The starting design was a nanobody against a DUF3024 domain-containing protein from Saccharospirillaceae. Every structure here was modelled and every outcome computed from such models, so each binding effect is a prediction, not a measurement. Residues are numbered sequentially along each chain.

Target sequence: MRNQISKPNSTVPTDFERRQIDRQVQNFLLNVVPVNYRGPGEVRFSAEQWTVELFEVQAHPVHRQRGVRLPLALLRSDGRGQPWQLFFRGEQGHWREYPVTDKQPFLRLEAALAEIESDKYRVFW

Starting design: QVQLVESGGGLVQAGGSLRLSCAASGFSVSDYNMYWYRQAPGKEREWVAAIDYDVGETEYADSVKGRFTISRDNAKNTVYLQMNSLKPEDTAVYYCYVEVFNDYWGQGTQVTVSA

Predicted starting complex, target first:
């Protein structure tokens, strides 16, 4: 019998959960990005709340001393225990949700990162 | 189907110890973050302890840090909460929780700590 009124709802990860998110994305940057990224800059990430954005940093085409941040992927959850949504950049520069597959819902952040690695629809790399 | 069954609760004098167990079925305890929560009468359910699935890192609420230890036994598919130096303020129903789609809770085990 489930207790339906006592879910651990929070829009803010604990320090434990933040460290886990950071560790998993850092591992992706270390082990997956060097194999797949062929651009002229580097890939970095930002994580706030239950949202992770991967982006490229490249030199500005005119002002080479400036960095340009180019979005690559967005991973987002509605909170603890909720699945992760994965988004890519469409042709017009909008976030588009990753196509539905038998791999969804992504119950762990690592599962969504694995779809970026495989890139079976050729939308990230 | 996911199921969590807590056991090991009971009546204990202040300063005593108890070990709670959470037997899991329908999933592996090594694949998801596992949590202990508790709820005292008239209070909101509060987080007590967590163990992550990827490196086994643990974290505790300030009120129990140094006294409680969360652990897991993958062979038995079971999570434990070792509670030492118990206080009357630890009196509550203790719940096991797994972080998956559609969140699952156990039914709870009562811990009562007498002065």
């Amino acid at each position: 019998m489930r207790n339906q009124i006592s879910k651990p709802n929070s829009t803010v990860p604990t320090d434990f959960e933040r460290r886990q998110i950071d560790r998993q994305v850092q591992n992706f940057l270390l082990n997956v990005v060097p194999v797949n990224y062929r651009g002229p800059g580097e890939v970095r990430f930002s994580a706030e709340q239950w949202t992770v954005e991967l982006f490229e940093v490249q030199a500005h085409p005119v002002h080479r001393q400036r960095g340009v941040r180019l979005p690559l992927a967005l991973l987002r959850s509605d909170g603890r225990g909720q699945p992760w949504q994965l988004f890519f950049r469409g042709e017009q520069g909008h976030w588009r949700e990753y196509p539905v597959t038998d791999k969804q819902p992504f119950l762990r952040l690592e599962a969504a990162l694995a779809e970026i690695e495989s890139d079976k629809y050729r939308v990230f790399w | 189907q996911v199921q969590l069954v807590e056991s090991g609760g009971g009546l204990v004098q202040a300063g005593g110890s108890l070990r709670l167990s959470c037997a899991a079925s329908g999933f592996s305890v090594s694949d998801y973050n596992m949590y202990w929560y508790r709820q005292a009468p008239g209070k909101e359910r509060e987080w007590v302890a967590a163990i992550d699935y990827d490196v086994g890192e643990t974290e505790y609420a300030d009120s129990v840090k140094g006294r409680f230890t969360i652990s897991r036994d993958n062979a038995k598919n079971t999570v434990y909460l070792q509670m030492n130096s118990l206080k009357p303020e630890d009196t509550a129903v203790y719940y096991c929780y797994v972080e998956v789609f559609n969140d699952y809770w156990g039914q709870g085990t009562q811990v009562t700590v007498s002065a």

In the starting model, CDR2 did most of the work. Its acids, Asp52, Asp54, Glu57 and Glu59, faced Arg19 and Arg23 on a target helix, while Tyr53 reached Gln24, Arg108 and Glu110. From CDR1, Asn33 hydrogen-bonded to target Gln20 and Tyr35 to target Glu17. CDR3 met the target's loop at Arg80 to Pro83, with Glu99 near target Glu17 and Phe101 against Pro83. Framework residues Tyr37 and Trp105 lay against target Pro8. This design was the first incumbent.

### Trial 1: Ile51→Met and Tyr53→Phe

Change: Ile51→Met with Tyr53→Phe, both in CDR2. Predicted effect on the binder's hold on the target: much looser. The incumbent stayed. Tyr53 had hydrogen-bonded to Gln24 and Glu110 and lain against Arg108; Ile51 had only grazed Phe16. The variant could not be placed reliably. Phe lacks the hydroxyl, which probably mattered, though the edits were not separated.

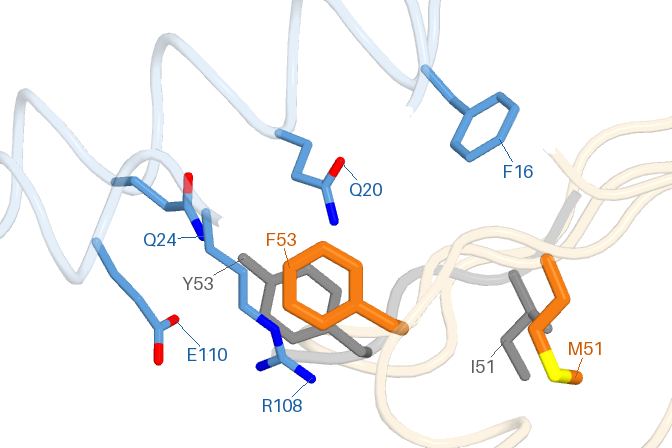
Tyr53→Phe and Ile51→Met beside target Phe16, Gln20, Gln24, Arg108 and Glu110, with the old side chains gray, the new ones orange and the target blue. Throughout, dashed lines are the polar contacts of just the one model drawn; the discussion ignores those that don't recur across predictions.

### Trial 2: Tyr53→His and Thr58→Leu

Should Tyr53→His and Thr58→Leu be adopted, the target was predicted to be held far more weakly. The incumbent stayed. Both residues are in CDR2, where Thr58 made only slight contact with Phe16 and Tyr53 had the richer set of contacts described above. No trustworthy new arrangement emerged. His is smaller than Tyr and has no hydroxyl, a likely handicap here.

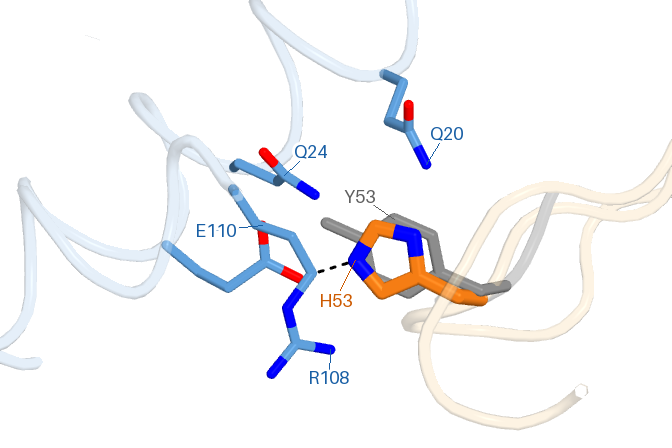
Tyr53→His near target Gln20, Gln24, Arg108 and Glu110.

### Trial 3: Asp31→Thr and Asp54→Phe

Asp31→Thr in CDR1 and Asp54→Phe in CDR2, and their predicted consequence for complex formation with the target: a loss. The incumbent stayed. Asp54 had formed a salt bridge with Arg23 and hydrogen bonds to Gln20 and Gln24, despite lying near the like-charged Glu110. Asp31 had only brushed Arg108. The variant's own contacts were uncertain, but Phe cannot replace a charge facing Arg23, which may explain the loss.

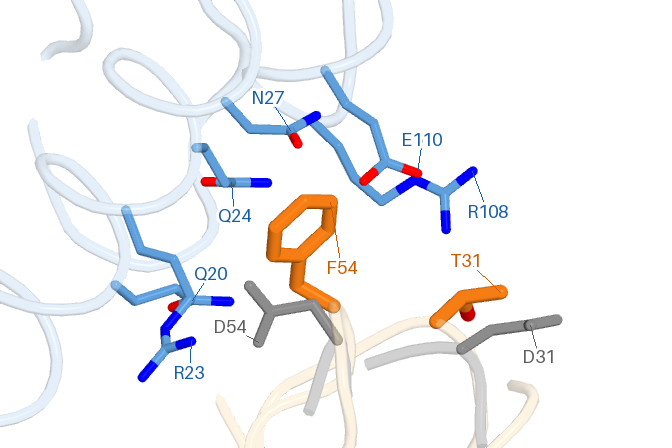
Asp54→Phe and Asp31→Thr near target Gln20, Arg23, Gln24, Asn27, Arg108 and Glu110.

### Trial 4: Glu57→Asp and Val100→Ile

Change: Glu57→Asp in CDR2 with Val100→Ile in CDR3. Predicted effect on the binder's hold on the target: tighter. Both edits were carried into the new incumbent. Glu57 had bridged Arg19 and Arg23; Asp57 kept only the bridge to Arg19. Residue 100 touched Gly81 lightly before and after. These contacts do not explain the gain, and neither edit can be credited alone.

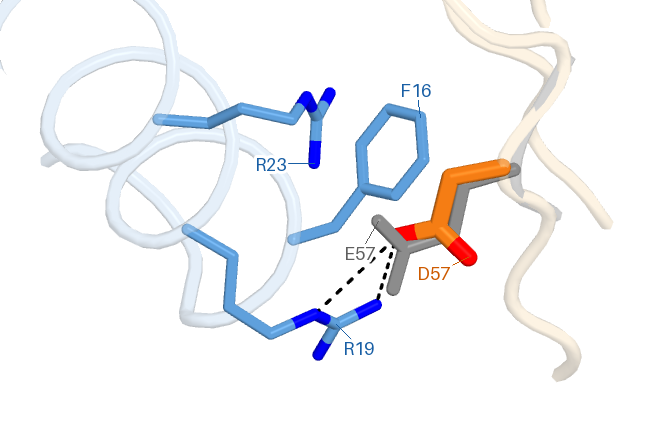
Glu57→Asp near target Phe16, Arg19 and Arg23.

### Trial 5: Asp52→Val and Asp57→Val

Should Asp52→Val and Asp57→Val be adopted, the target was predicted to be held far more weakly. The incumbent stayed. In CDR2, Asp52 had paired with Arg23 and lain against Phe16, while Asp57 had paired with Arg19. The model gave no dependable placement for the variant. Val carries no charge, so losing both partners for the arginines is a reasonable explanation.

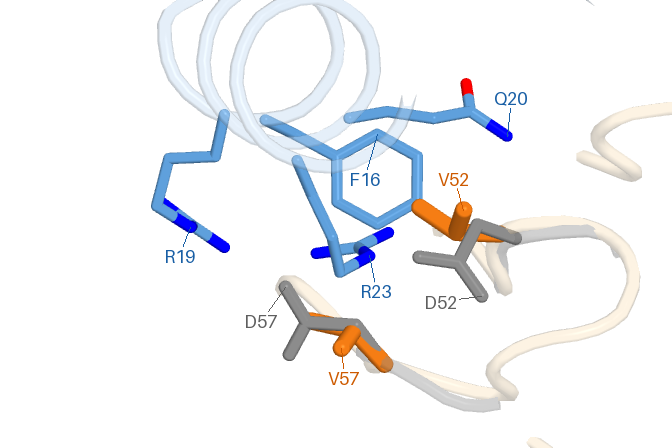
Asp52→Val and Asp57→Val, laid onto the earlier design's pose, near target Phe16, Arg19, Gln20 and Arg23.

### Trial 6: Asp31→Gly and Tyr35→Ile

Asp31→Gly and Tyr35→Ile, both in CDR1, and their predicted consequence for complex formation with the target: a large loss. The incumbent stayed. Asp31 had by now formed a salt bridge with Arg108, and Tyr35 a hydrogen bond to Glu17. The new contacts could not be read with confidence. Neither Gly nor Ile has a side chain able to make those polar contacts, which probably hurt.

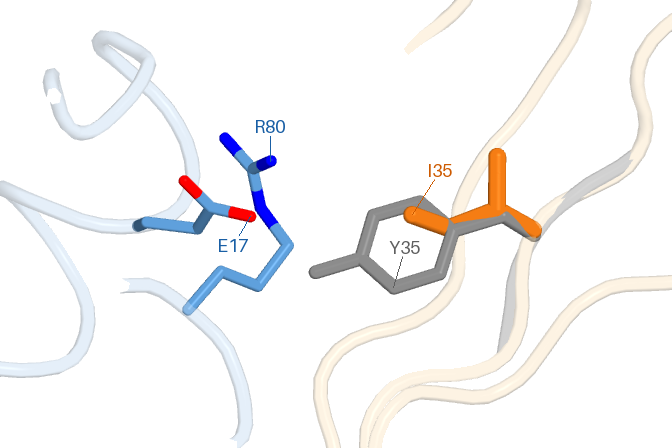
Tyr35→Ile, laid onto the earlier design's pose, near target Glu17 and Arg80.

### Trial 7: Tyr35→Leu and Ala50→Asn

Change: Tyr35→Leu in CDR1 with Ala50→Asn in CDR2. Predicted effect on the binder's hold on the target: much looser. The incumbent stayed. Tyr35 had hydrogen-bonded to Glu17, and small Ala50 had rested against Phe16. The modelled interface became unreliable. Leu, like Ile in the previous trial, cannot hydrogen-bond through its side chain; whether the bulkier, polar Asn50 added to the damage is unknown.

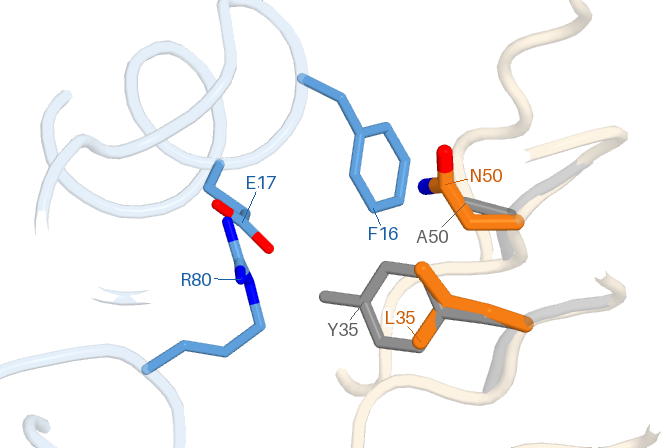
Tyr35→Leu and Ala50→Asn, laid onto the earlier design's pose, near target Phe16, Glu17 and Arg80.

### Trial 8: Thr58→His and Tyr97→Lys

Should Thr58→His in CDR2 and Tyr97→Lys in CDR3 be adopted, the target was predicted to be held far more weakly. The incumbent stayed. Thr58 had made glancing contact with Phe16 and Arg19, and Tyr97 had lain against Pro8. Where the new side chains settled was unclear. Lys has no aromatic ring to offer Pro8, a possible cause, but the edits were tried only together.

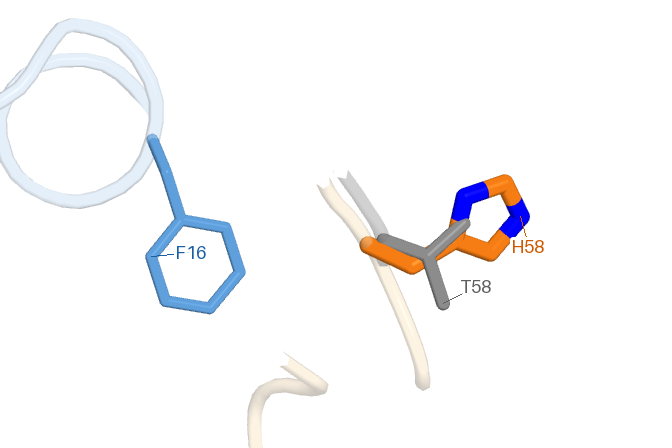
Thr58→His near target Phe16.

### Trial 9: Glu59→Gln and Glu99→Ala

Glu59→Gln in CDR2 and Glu99→Ala in CDR3, and their predicted consequence for complex formation with the target: a gain. Both edits joined the incumbent. Glu59 had packed against Phe16 and bridged Arg19; Gln59 kept the packing and exchanged the bridge for a hydrogen bond to Phe16's backbone. Ala99 still touched Arg80 but no longer Gly81. Tyr32, Tyr35 and Tyr97 gained packing on Leu107, Phe16 and Arg80 respectively, which may have helped offset the lost charge pair.

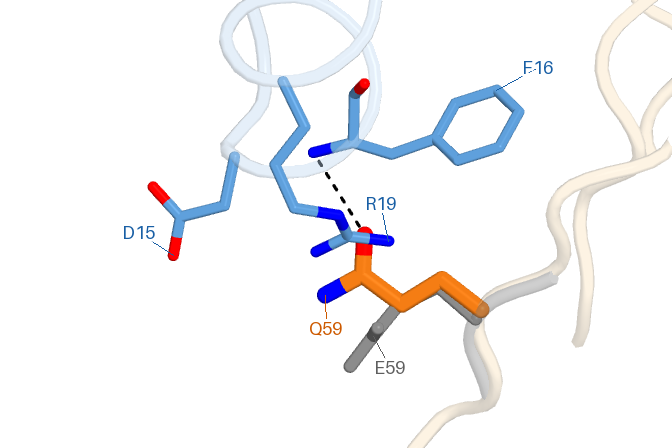
Glu59→Gln near target Asp15, Phe16 and Arg19.

### Trial 10: Gln59→Trp and Asp103→Gln

Change: Gln59→Trp in CDR2 with Asp103→Gln in CDR3. Predicted effect on the binder's hold on the target: much looser. The incumbent stayed. Gln59 had held Phe16 by packing and a backbone hydrogen bond; Asp103 had only skimmed Lys7 and Pro8. The variant's contacts were not resolved. Trp is far larger than Gln and may not have fitted the same space.

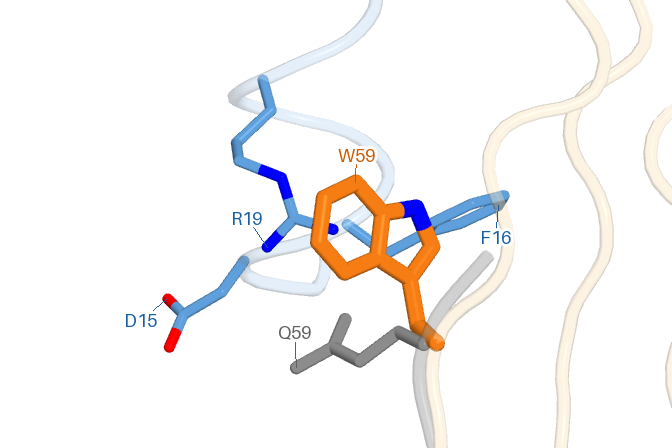
Gln59→Trp, laid onto the earlier design's pose, near target Asp15, Phe16 and Arg19.

### Trial 11: Asn33→Asp and Tyr53→Phe

Should Asn33→Asp in CDR1 and Tyr53→Phe in CDR2 be adopted, the target was predicted to be held far more weakly. The incumbent stayed. Asn33 had packed on Phe16 and hydrogen-bonded to Gln20; Tyr53 had hydrogen-bonded to Gln24 and packed on Arg108 and Glu110. No secure pose replaced these. Phe53 had also featured in an earlier large loss with a different partner, which again points to the missing hydroxyl.

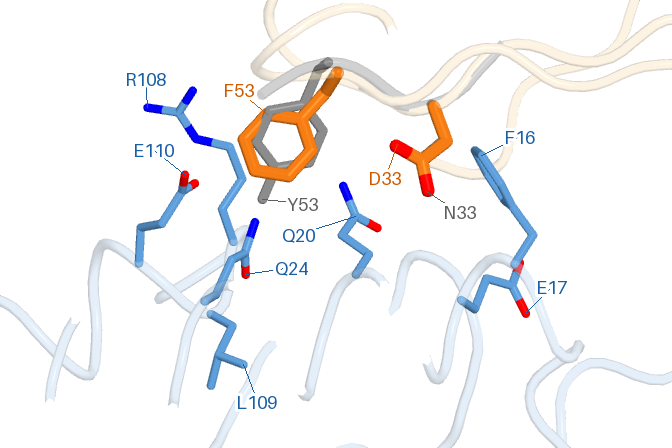
Tyr53→Phe and Asn33→Asp, laid onto the earlier design's pose, near target Phe16, Glu17, Gln20, Gln24, Arg108, Leu109 and Glu110.

### Trial 12: Asp54→Glu and Val55→Ile

Asp54→Glu and Val55→Ile, neighbours in CDR2, and their predicted consequence for complex formation with the target: essentially no difference. The incumbent stayed. Glu54 kept the salt bridge with Arg23 and the nearness to Glu110, but lost the hydrogen bonds to Gln20 and Gln24. Ile55 still packed on Arg23. Keeping the acid and the hydrophobic side chain probably preserved most of the hold.

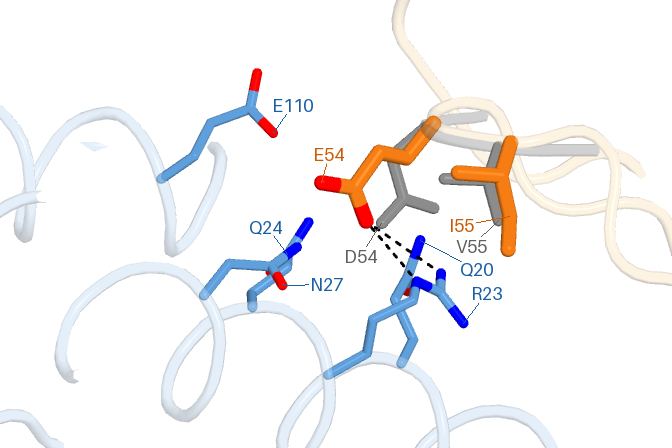
Asp54→Glu and Val55→Ile near target Gln20, Arg23, Gln24, Asn27 and Glu110.

### Trial 13: Tyr32→Ser and Tyr53→Met

Change: Tyr32→Ser in CDR1 with Tyr53→Met in CDR2. Predicted effect on the binder's hold on the target: looser. The incumbent stayed. Ser32 lost the packing on Leu107, and Met53 found no lasting partner in place of Gln24, Arg108 and Glu110. Asp31's bridge to Arg108 also went, while Asp52 gained a hydrogen bond to Gln20. Losing two aromatic side chains likely cost more than that bond returned.

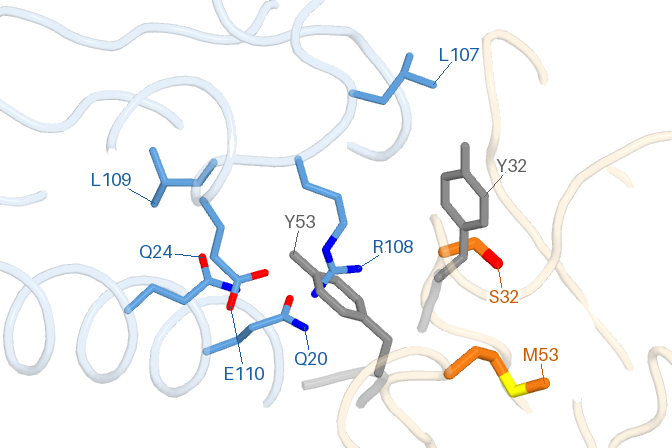
Tyr53→Met and Tyr32→Ser near target Gln20, Gln24, Leu107, Arg108, Leu109 and Glu110.

### Trial 14: Val55→Gly and Asp57→Glu

Should Val55→Gly and Asp57→Glu, both in CDR2, be adopted, the target was predicted to be held more weakly. The incumbent stayed. Val55 had packed on Arg23, whereas Gly55 kept no stable contact. Asp57 had bridged Arg19 and Arg23; Glu57 merely grazed Phe16 and Arg23. Gly has no side chain to pack, and the longer acid did not recover the salt bridges, so either edit may have contributed.

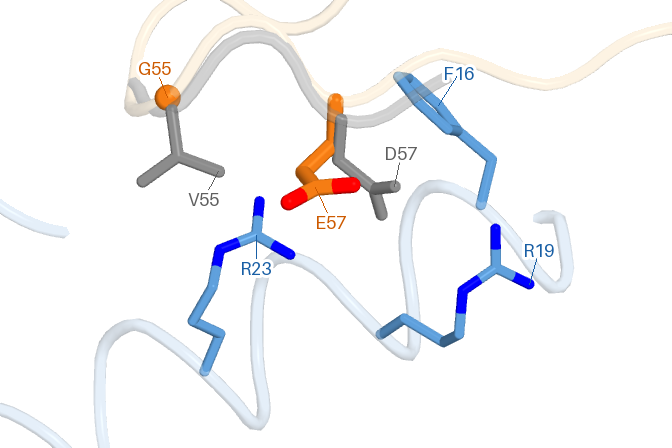
Asp57→Glu and Val55→Gly near target Phe16, Arg19 and Arg23.

### Trial 15: Val29→Ile and Phe101→Trp

Val29→Ile in CDR1 and Phe101→Trp in CDR3, and their predicted consequence for complex formation with the target: a gain. Both edits were carried forward. Residue 29 had no lasting target contact either way. Trp101 kept Phe101's packing on Pro83, Pro105 and Leu107, and its backbone hydrogen bonds to Gly81 and Gln82. Trp's larger aromatic surface may have helped, but the listed contacts barely changed and the edits were not separated.

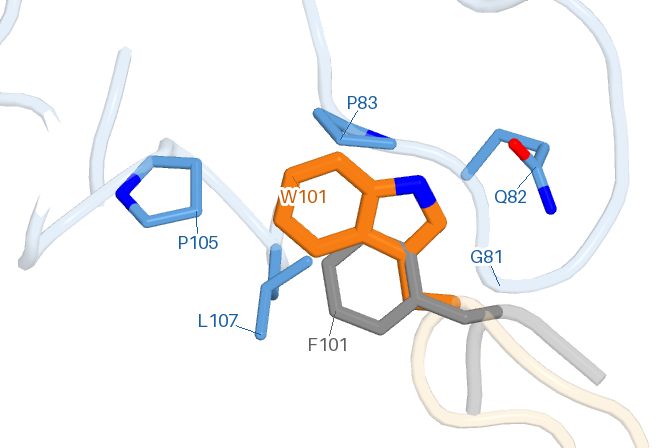
Phe101→Trp near target Gly81, Gln82, Pro83, Pro105 and Leu107.

### Trial 16: Tyr53→His and Gln59→Gly

Change: Tyr53→His with Gln59→Gly, both in CDR2. Predicted effect on the binder's hold on the target: looser. The incumbent stayed. His53 kept a hydrogen bond to Glu110 but lost the one to Gln24 and the packing on Arg108. Gly59 only skimmed Phe16 and Arg19. With no side chain, it could not keep Gln59's hydrogen bond to Phe16's backbone, a probable part of the loss.

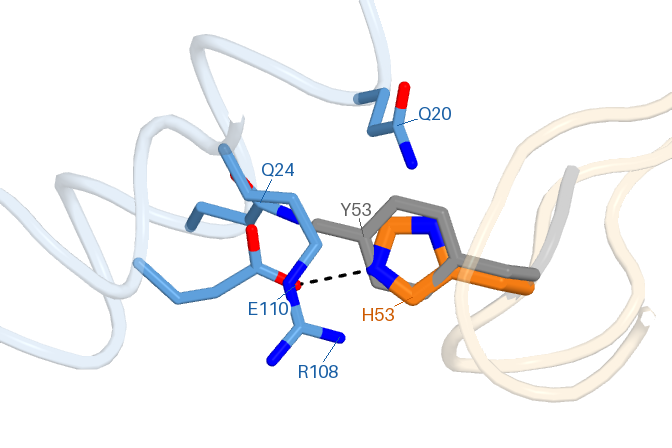
Tyr53→His near target Gln20, Gln24, Arg108 and Glu110.

### Trial 17: Gln59→Thr and Ile100→Trp

Should Gln59→Thr in CDR2 and Ile100→Trp in CDR3 be adopted, the target was predicted to be held far more weakly. The incumbent stayed. Thr59 still packed on Phe16 but lost the hydrogen bond to its backbone, perhaps because Thr is shorter than Gln. Residue 100 touched Gly81 and Leu107 only lightly in both versions. These modest changes do not fully explain so large a drop.

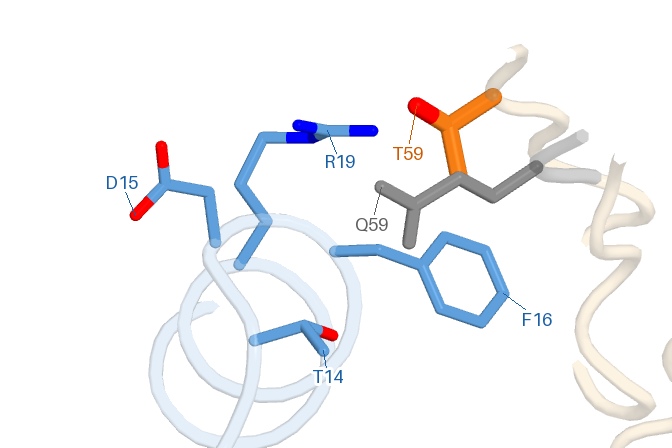
Gln59→Thr near target Thr14, Asp15, Phe16 and Arg19.

### The final design

The best design overall was the incumbent from trial 15, predicted to bind far better than the start. It carried Val29→Ile, Glu57→Asp, Glu59→Gln, Glu99→Ala, Val100→Ile and Phe101→Trp.

Final sequence: QVQLVESGGGLVQAGGSLRLSCAASGFSISDYNMYWYRQAPGKEREWVAAIDYDVGDTQYADSVKGRFTISRDNAKNTVYLQMNSLKPEDTAVYYCYVAIWNDYWGQGTQVTVSA

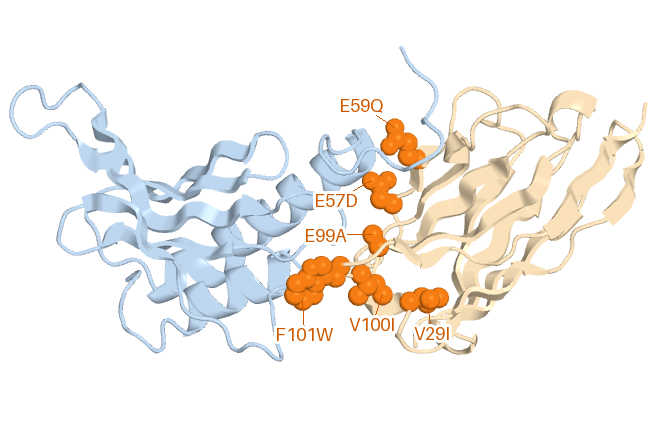
The whole final complex, with the target pale blue, the binder pale orange and the side chains that differ from the start shown as orange spheres.

### What this target wants from a binder

The predictions favor a CDR2 that presents acids to Arg19 and Arg23. Asp served at 52 and 57, and position 54 accepted Asp or Glu but not Phe. At 57, the trials with Val or Glu in place of Asp both fell, though always alongside another edit.

Tyr53 is best left alone: Phe, His and Met all came with losses, which suggests that its ring and hydroxyl both count. Tyr35, facing Glu17, looks similar, since Ile and Leu each accompanied a large loss. Position 55 wants a hydrophobic side chain, Val or Ile, against Arg23. At 59, Gln suited Phe16 better than Trp, Gly or Thr appeared to, again with paired edits clouding the verdict.

In CDR3, a broad aromatic at 101 suits the pocket of Pro83, Pro105 and Leu107, with Trp tentatively ahead of Phe, and a small Ala is acceptable at 99 beside Arg80. Asp31, Asn33, Ala50 and Tyr97 were changed only in pairs that lost, so keeping them is the cautious choice. Above all, the predictions advise against putting uncharged side chains where acids meet the arginines, or trimming the tyrosines that make polar contacts.